Side-chain swaps in a minibinder against a Panacea domain protein

The target is a bacterial antitoxin SocA-like Panacea domain-containing protein.

Target sequence: MCKFSEYTKQKLGNTIVYIARKKSNLSKTQLLILLYLMEERMALKYHIPFIGIPFEVWQIGPVAKDVFVDLSDSQYLLKKFVKTDFKDDGTFIEAIADFDDNEFSECEIEMMDEILAKYGNMTASDLVSETHKEGTLWYIGQQYVLDYWRHSINMNATIPTSKLTLQKK

Starting binder sequence: SDNVTANEAADDLEAKTQVLADAFANGENVVEPVDDTIDATKLVIRKLGQTGDDDFGELERIFAIRGDAVSVLLEVHEALQ

Predicted starting complex, target first:
């Protein structure tokens, strides 16, 4: 069964179309980060979801896993909206549909325009740098997890193994 | 040092991750290899967050190397729970 409602699929697909029609040579990495920035802006500014899809903490930043998977191979969600172009220097996204604003408020369109004005001309490397900067939520989260693992491993590696030795997988 | 590129930091992390993976597979003490791998991971993160003259090079490769390091660290952490 489909994971997303028809509303969510239309909103996601048309958001990606909006980005892809306003930015030439749109890479998969740029798209994934721009989607997060749009979701974040609605949450911070209006305290409501934009598309409302789940984001996971990935190496490049918060990533919508279902979008990443769909753009990589299956195109289960997005086949009517975009096509992918697998080039030597990356994966690129091209809109094949027209933007349909039916599921979008004026506020949401203004938000998308603000994000694209600020971040839309950044390279994938620049966008990665934005999410990796000291003080971002992603950076703080990564520092916390790495420091937690360091502490946990140091503590457990000094406990007598004769009492706690169990081989994991 | 602060003069390394993101690509050079990733190369160092790849090497540290292999040392950790080998120590773990061989049942050797992992504390120092874990510390080294975590420090190298943090360096990669810092270099990717900096602005500068360096091209970040092959971002997909750097992400794969960091992903592998995180996977090995998680595996070691879970084994010692």
């Amino acid at each position: 069964m489909c994971k997303f409602s028809e509303y969510t699929k239309q909103k996601l697909g048309n958001t990606i179309v909006y980005i892809a029609r306003k930015k030439s040579n749109l890479s998969k990495t740029q798209l994934l980060i721009l989607l997060y920035l749009m979701e974040e802006r609605m949450a911070l500014k209006y305290h409501i979801p934009f598309i409302g899809i789940p984001f996971e903490v990935w190496q490049i930043g918060p990533v919508a896993k279902d979008v990443f998977v769909d753009l990589s191979d299956s195109q289960y969600l997005l086949k009517k909206f975009v096509k992918t172009d697998f080039k030597d220097d990356g994966t690129f996204i091209e809109a094949i549909a027209d933007f349909d604003d039916n599921e979008f408020s004026e506020c949401e369109i203004e938000m998308m325009d603000e994000i694209l004005a600020k971040y839309g001309n950044m390279t994938a490397s620049d966008l990665v740098s934005e999410t990796h900067k000291e003080g971002t939520l992603w950076y703080i989260g990564q520092q916390y997890v790495l420091d937690y693992w360091r502490h946990s491993i140091n503590m457990n590696a000094t406990i007598p193994t004769s009492k706690l030795t169990l081989q994991k997988k | 040092s602060d003069n390394v590129t993101a690509n050079e930091a990733a190369d160092d992390l790849e090497a540290k991750t292999q040392v950790l993976a080998d120590a773990f597979a061989n049942g050797e003490n992992v504390v120092e290899p874990v510390d080294d791998t975590i420090d190298a991971t943090k360096l990669v993160i810092r270099k990717l967050g900096q602005t500068g003259d360096d091209d970040f090079g092959e971002l997909e490769r750097i992400f794969a190397i960091r992903g592998d390091a995180v996977s090995v660290l998680l595996e070691v952490h879970e084994a010692l729970q």

All structures and binding effects described here are predicted by computation; none has been measured.

The first design makes the swap Gln81Asn at the binder's C-terminus, and predicted affinity holds steady. The shorter amide keeps the hydrogen bond to target Ser152 and adds one to target Asn156, while binder Leu80 loses its backbone bond to Asn156. This looks like an even trade, and the starting design stays.

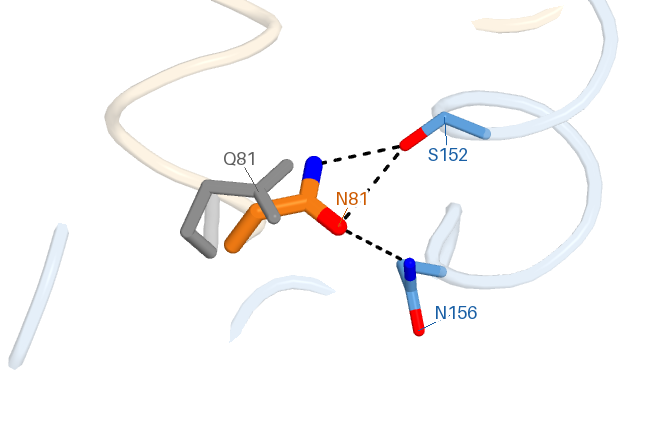
Gln81Asn beside target Ser152 and Asn156, with the old side chain gray, the new one orange and target residues blue. Throughout, dashed lines are the polar contacts of just the one model drawn; a bond that most other predictions lack is treated as absent in the text.

With Leu73Ala, in binder helix 3, predicted affinity falls sharply. Leucine rests against target Trp149, and the alanine variant has no reliable placement on the target. A methyl group probably covers too little of the indole ring, so leucine is retained.

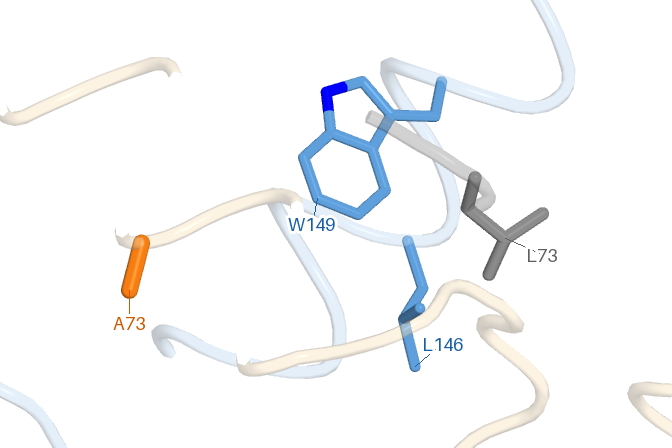
Leu73Ala laid onto the earlier pose, with target Leu146 and Trp149.

Leu80Trp, at the end of helix 3, is predicted to impair binding. Leucine touches target Ile153 while its backbone bonds to target Asn156. Tryptophan may be too bulky here, though the variant's pose is too uncertain to confirm that. The swap is dropped.

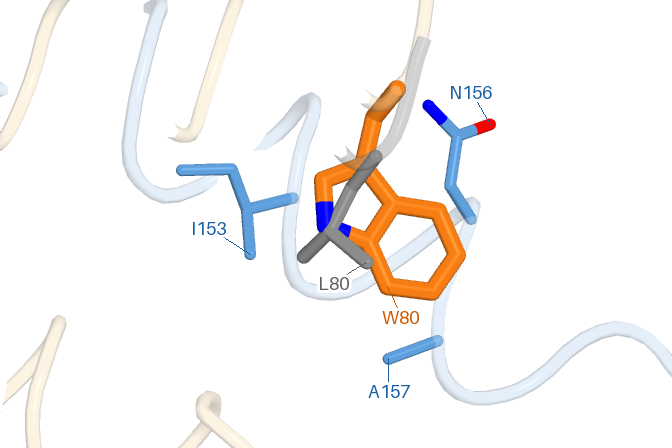
Leu80Trp near target Ile153, Asn156 and Ala157.

The next design pairs Val70Tyr with Leu74Gln in helix 3, and predicted affinity rises greatly. Both old residues contact only target Trp149, and both replacements keep that contact. Tyr70 also reaches target Gln59, Gln142 and Leu146, hydrogen bonding to Gln142. Filling space beyond valine's reach plausibly helps, although this design cannot separate the two swaps. It becomes the best design so far.

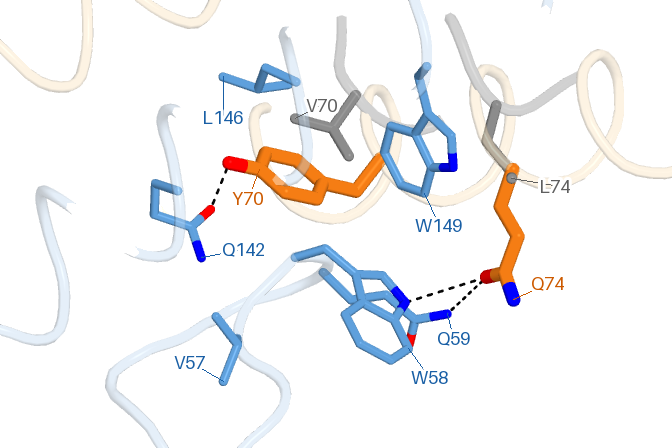
Val70Tyr and Leu74Gln with target Gln59, Gln142, Leu146 and Trp149.

Gly49Ala in helix 2 and Glu60Gln in helix 3 together are predicted to impair binding severely. Gly49 only grazes target Ser129, His132 and Lys133, while Glu60 lies against target Lys28 and Phe68 and forms a salt bridge with the lysine. No dependable pose emerges. Lost charge, crowding at position 49 or both could be responsible, and neither swap is kept.

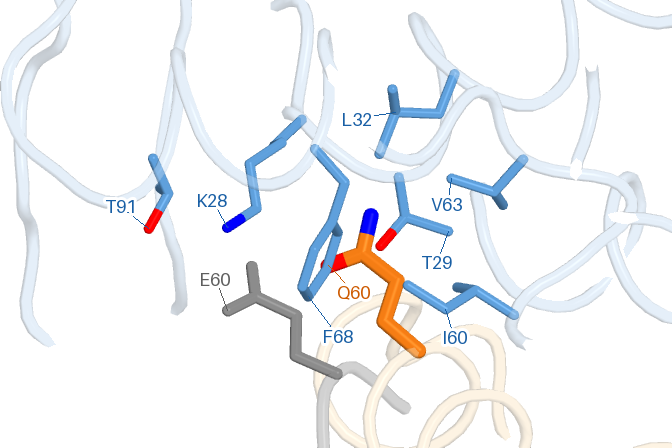
Glu60Gln laid onto the earlier pose, with target Lys28, Phe68 and Thr91.

When Asp35Phe in helix 2 is combined with Phe63Tyr in helix 3, predicted affinity falls steeply. The first swap removes a salt bridge to target Arg150. The second adds a hydroxyl to a ring lying against target Val63 and Val128, where burying a polar group could be costly. The new contacts are uncertain, and the pair is discarded with the cause unresolved.

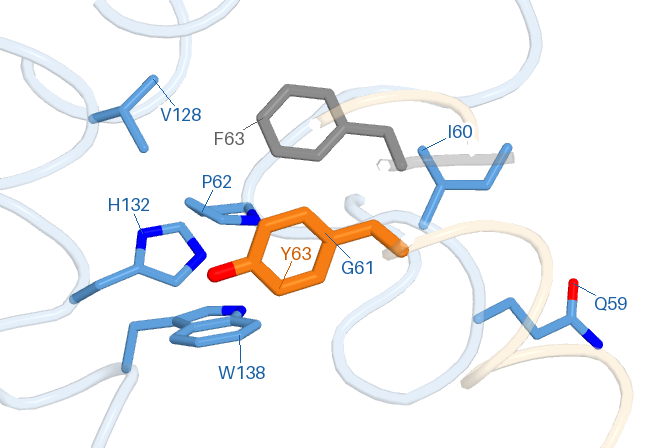
Phe63Tyr laid onto the earlier pose, near target Ile60, Val128 and His132.

Ile38Val and Ile45Val, both in helix 2, leave predicted affinity about level. Position 38 loses target Leu146 and Trp149 but still touches Arg150, and position 45 keeps target Trp138, Tyr139 and Gln142. A slightly smaller branched hydrophobe seems adequate at these sites, but the best design so far keeps its isoleucines.

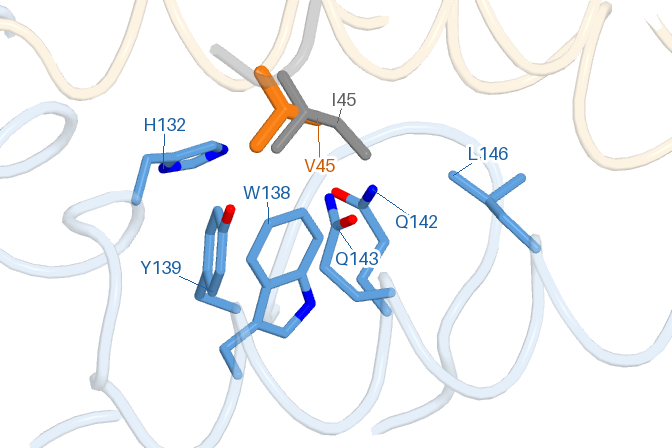
Ile45Val beside target Trp138, Tyr139 and Gln142.

Phe56Glu, near the start of helix 3, is predicted to impair binding heavily. Phenylalanine contacts target Ser27, and the glutamate variant cannot be placed with confidence. That modest contact does not explain so large a loss. The swap is not carried into the next design.

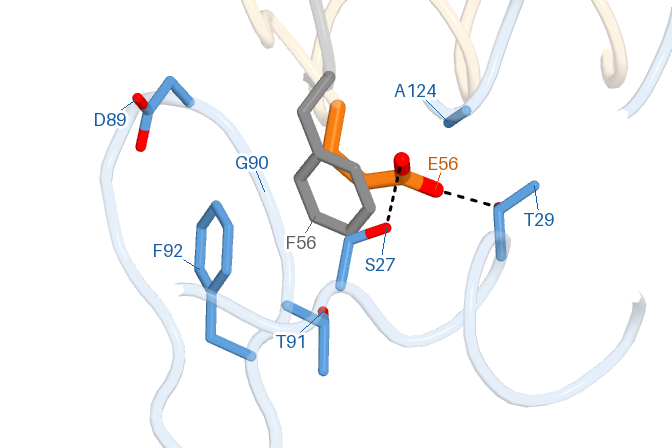
Phe56Glu with target Ser27, Thr29, Asp89 and Gly90.

Predicted affinity also falls a long way with Phe56Ile and Glu60Ser. These replace the ring beside target Ser27 and the carboxylate paired with target Lys28, leaving no trustworthy pose. Both designs that neutralize binder Glu60 fare badly, which suggests that its charge matters, but each includes a second swap. This pair is set aside too.

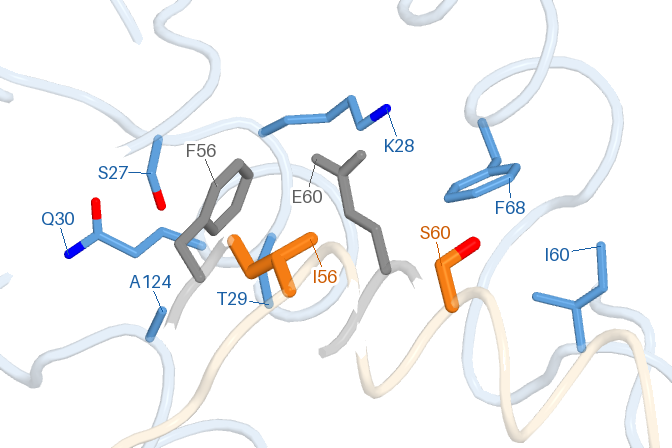
Phe56Ile and Glu60Ser laid onto the earlier pose, with target Ser27, Lys28 and Phe68.

Asp39Ser, in helix 2, makes no clear difference to predicted affinity. The salt bridge to target Arg150 becomes a hydrogen bond, and binder Asp35 gains a backbone hydrogen bond to the same arginine. A neutral polar partner appears sufficient at position 39, perhaps because Asp35 still supplies a negative charge nearby. Asp39 stays.

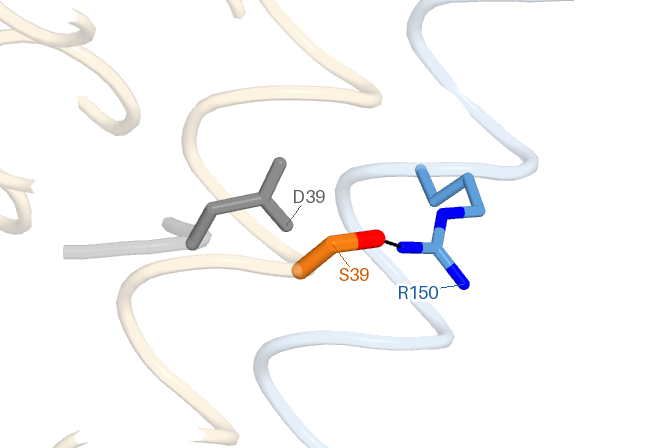
Asp39Ser next to target Arg150.

A design with Gly49His and Leu59His sees predicted affinity fall sharply. Binder Leu59, in helix 3, sits against target Thr29, Ala124 and Val128, a largely nonpolar patch that may suit histidine poorly. Position 49 meanwhile gains a ring where there may be little room. Without a credible pose neither explanation can be singled out, and both swaps are dropped.

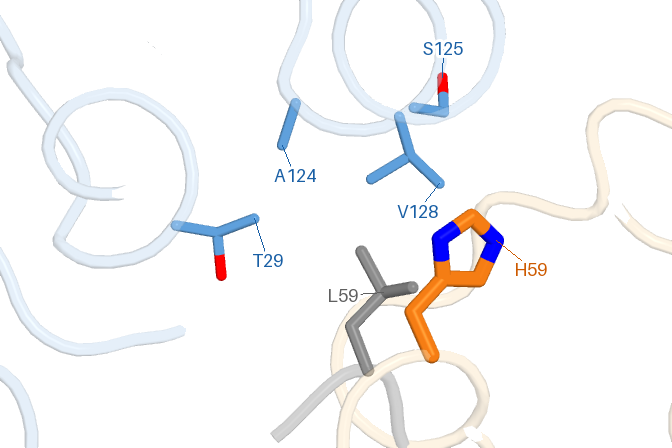
Leu59His among target Thr29, Ala124, Ser125 and Val128.

Tyr70Met is predicted to improve binding. Methionine gives up the hydrogen bond to target Gln142 but still contacts Gln142, Leu146 and Trp149, and it touches target Ile60 in place of Gln59. Across valine, tyrosine and methionine, reach and nonpolar fit seem to matter more than the hydroxyl, and a flexible chain may settle in more easily than a ring. The best design so far now carries Met70 and Gln74.

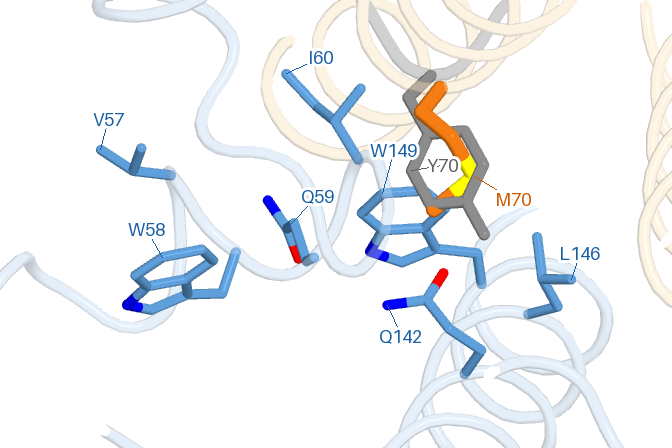
Tyr70Met with target Ile60, Gln142, Leu146 and Trp149.

After Gln50Ala, at the end of helix 2, predicted affinity falls steeply. Gln50 makes a backbone hydrogen bond to target Ser129, whereas alanine holds no consistent contact. The binder shifts, its Glu60 losing hydrogen bonds to target Thr91 and its Phe63 leaving target His132. Since alanine has the same backbone groups, the effect is probably indirect. Glutamine remains.

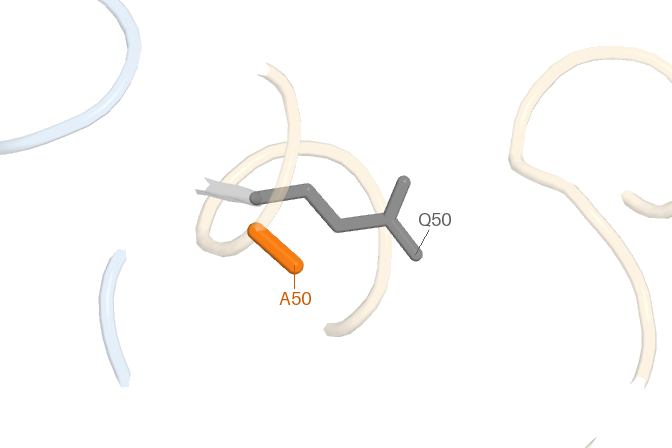
Gln50Ala, with no target residue close enough to draw.

Phe56Glu is tried again, now alongside Met70, and predicted affinity rises. Phenylalanine in this background touches target Ser125. Glutamate instead lies against target Ser27, Thr29 and Gly90, hydrogen bonding to both hydroxyls and to the Thr29 backbone, donors that suit a carboxylate. Binder Gly57 gains a backbone-to-backbone bond with target Asp89, while binder Gln50 loses its bond to target Ser129.

This becomes the best design so far. The same swap is strongly unfavorable with Tyr70, so its value depends on the background. Position 70 may influence how helix 3 seats, but the contacts do not establish the mechanism.

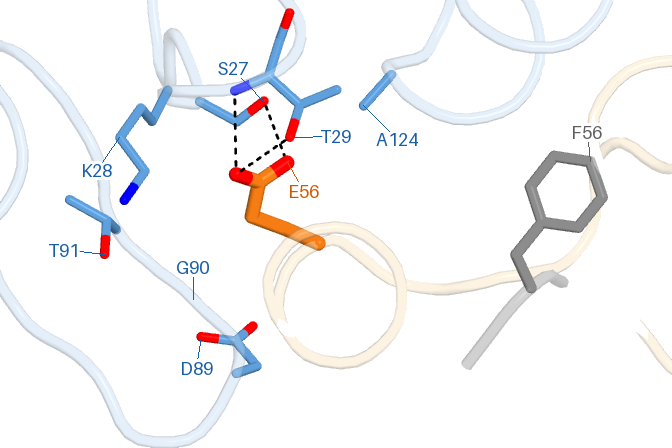
Phe56Glu with the old binder laid onto the new pose, near target Ser27, Thr29, Asp89 and Gly90.

Glu56Ala with His77Lys, at opposite ends of helix 3, is predicted to impair binding greatly. Ala56 loses the glutamate's hydrogen bonds and merely brushes target Asp89. Lys77 still touches target Trp149 and Ile153 but lacks histidine's contact with Tyr148 and hydrogen bond to Ser152. The binder moves, and its Gly57 loses the bond to Asp89. Losses at either end could contribute, and neither swap is adopted.

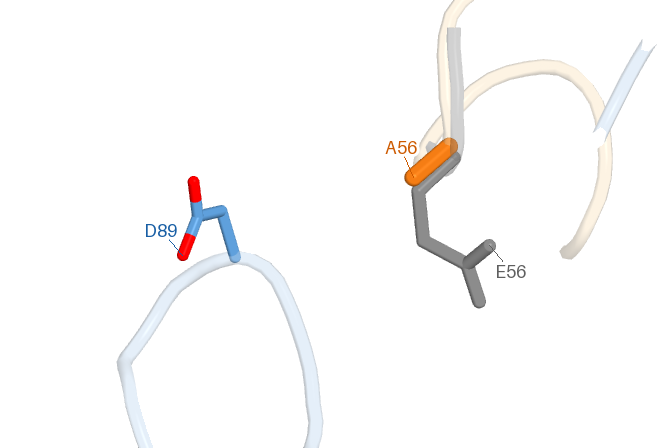
Glu56Ala with the old binder laid onto the new pose, beside target Asp89.

With Gln81His, predicted affinity is essentially unchanged. Histidine preserves the hydrogen bond to target Ser152, while binder Leu80 loses its backbone bond to target Asn156. As with asparagine, the terminus seems to accept another polar side chain without benefit, so Gln81 stays.

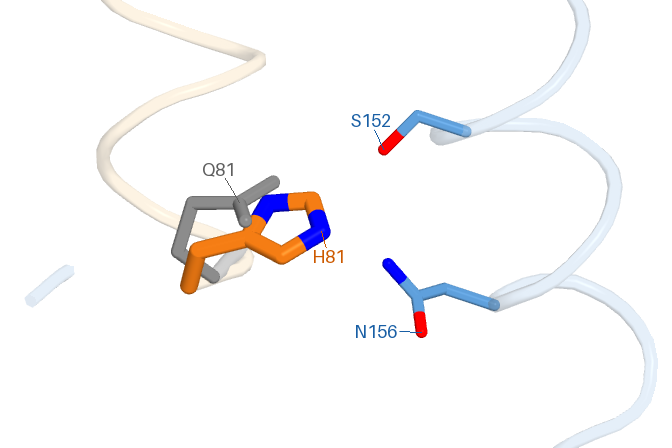
Gln81His beside target Ser152 and Asn156.

Leu59Lys makes predicted affinity fall sharply. Leucine covers target Ala124, Ser125 and Val128, whereas lysine forms a salt bridge with target Asp126 and a hydrogen bond to Ser129. The pose changes, pulling binder Leu48 off target Val128 and His132, and binder Ile45 off target Gln142. The new polar bonds apparently cannot repay the lost packing, a reading consistent with the design containing His59. Leucine is kept.

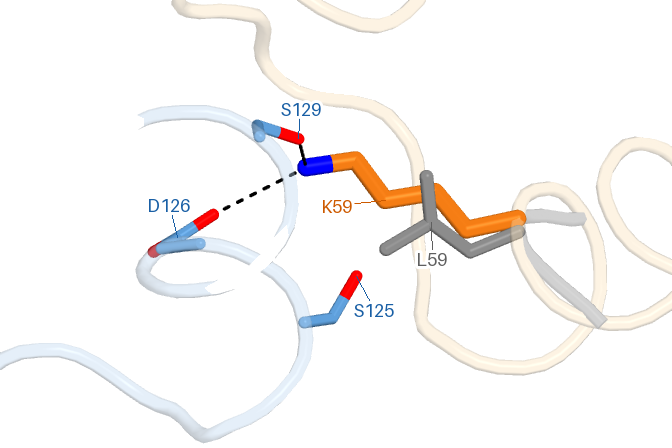
Leu59Lys with the old binder laid onto the new pose, near target Ser125, Asp126 and Ser129.

The best design overall differs from the start by Phe56Glu, Val70Met and Leu74Gln. Its predicted affinity is far higher, and its interface is modelled with confidence.

Final binder sequence: SDNVTANEAADDLEAKTQVLADAFANGENVVEPVDDTIDATKLVIRKLGQTGDDDEGELERIFAIRGDAMSVLQEVHEALQ

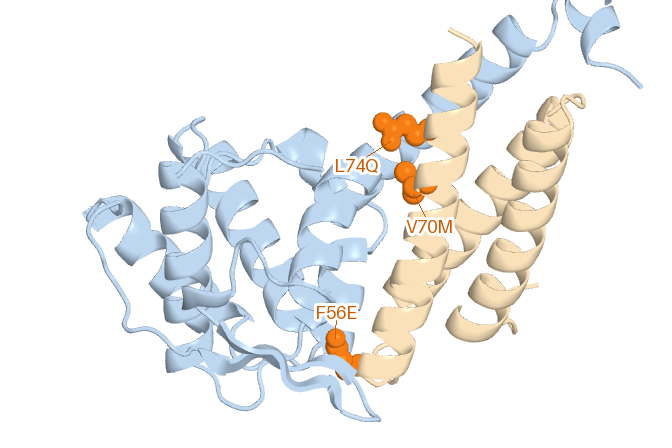
The final complex, with the target pale blue, the binder pale orange and binder Glu56, Met70 and Gln74 as orange spheres.

The predictions favor a binder that lays nonpolar side chains from helices 2 and 3 against this target. The clearest cases are binder Leu73 on target Trp149, binder Leu59 on target Ala124 and Val128, and a long, flexible hydrophobe at position 70 spanning target Leu146 and Trp149. Leucine is preferred to tryptophan at position 80, beside target Ile153. Binder Phe63 and His77 add contacts and look worth keeping, though both are changed only in paired swaps.

Around that core, the predictions favor matched polar groups. Binder Glu56 bonds to target Ser27 and Thr29, a gain seen with Met70 but not Tyr70. Binder Glu60 pairs with target Lys28 and binder Asp35 with target Arg150, although neither is tested alone. There is some latitude for valine at binder positions 38 and 45, serine at 39, and asparagine or histidine at 81.

The predictions argue against cutting binder Leu73 or Gln50 back to alanine and against putting a charge at position 59. Less certainly, they also disfavor enlarging binder Gly49 or neutralizing Glu60. An added salt bridge or hydrogen bond is unlikely to improve predicted binding if it displaces the nonpolar core.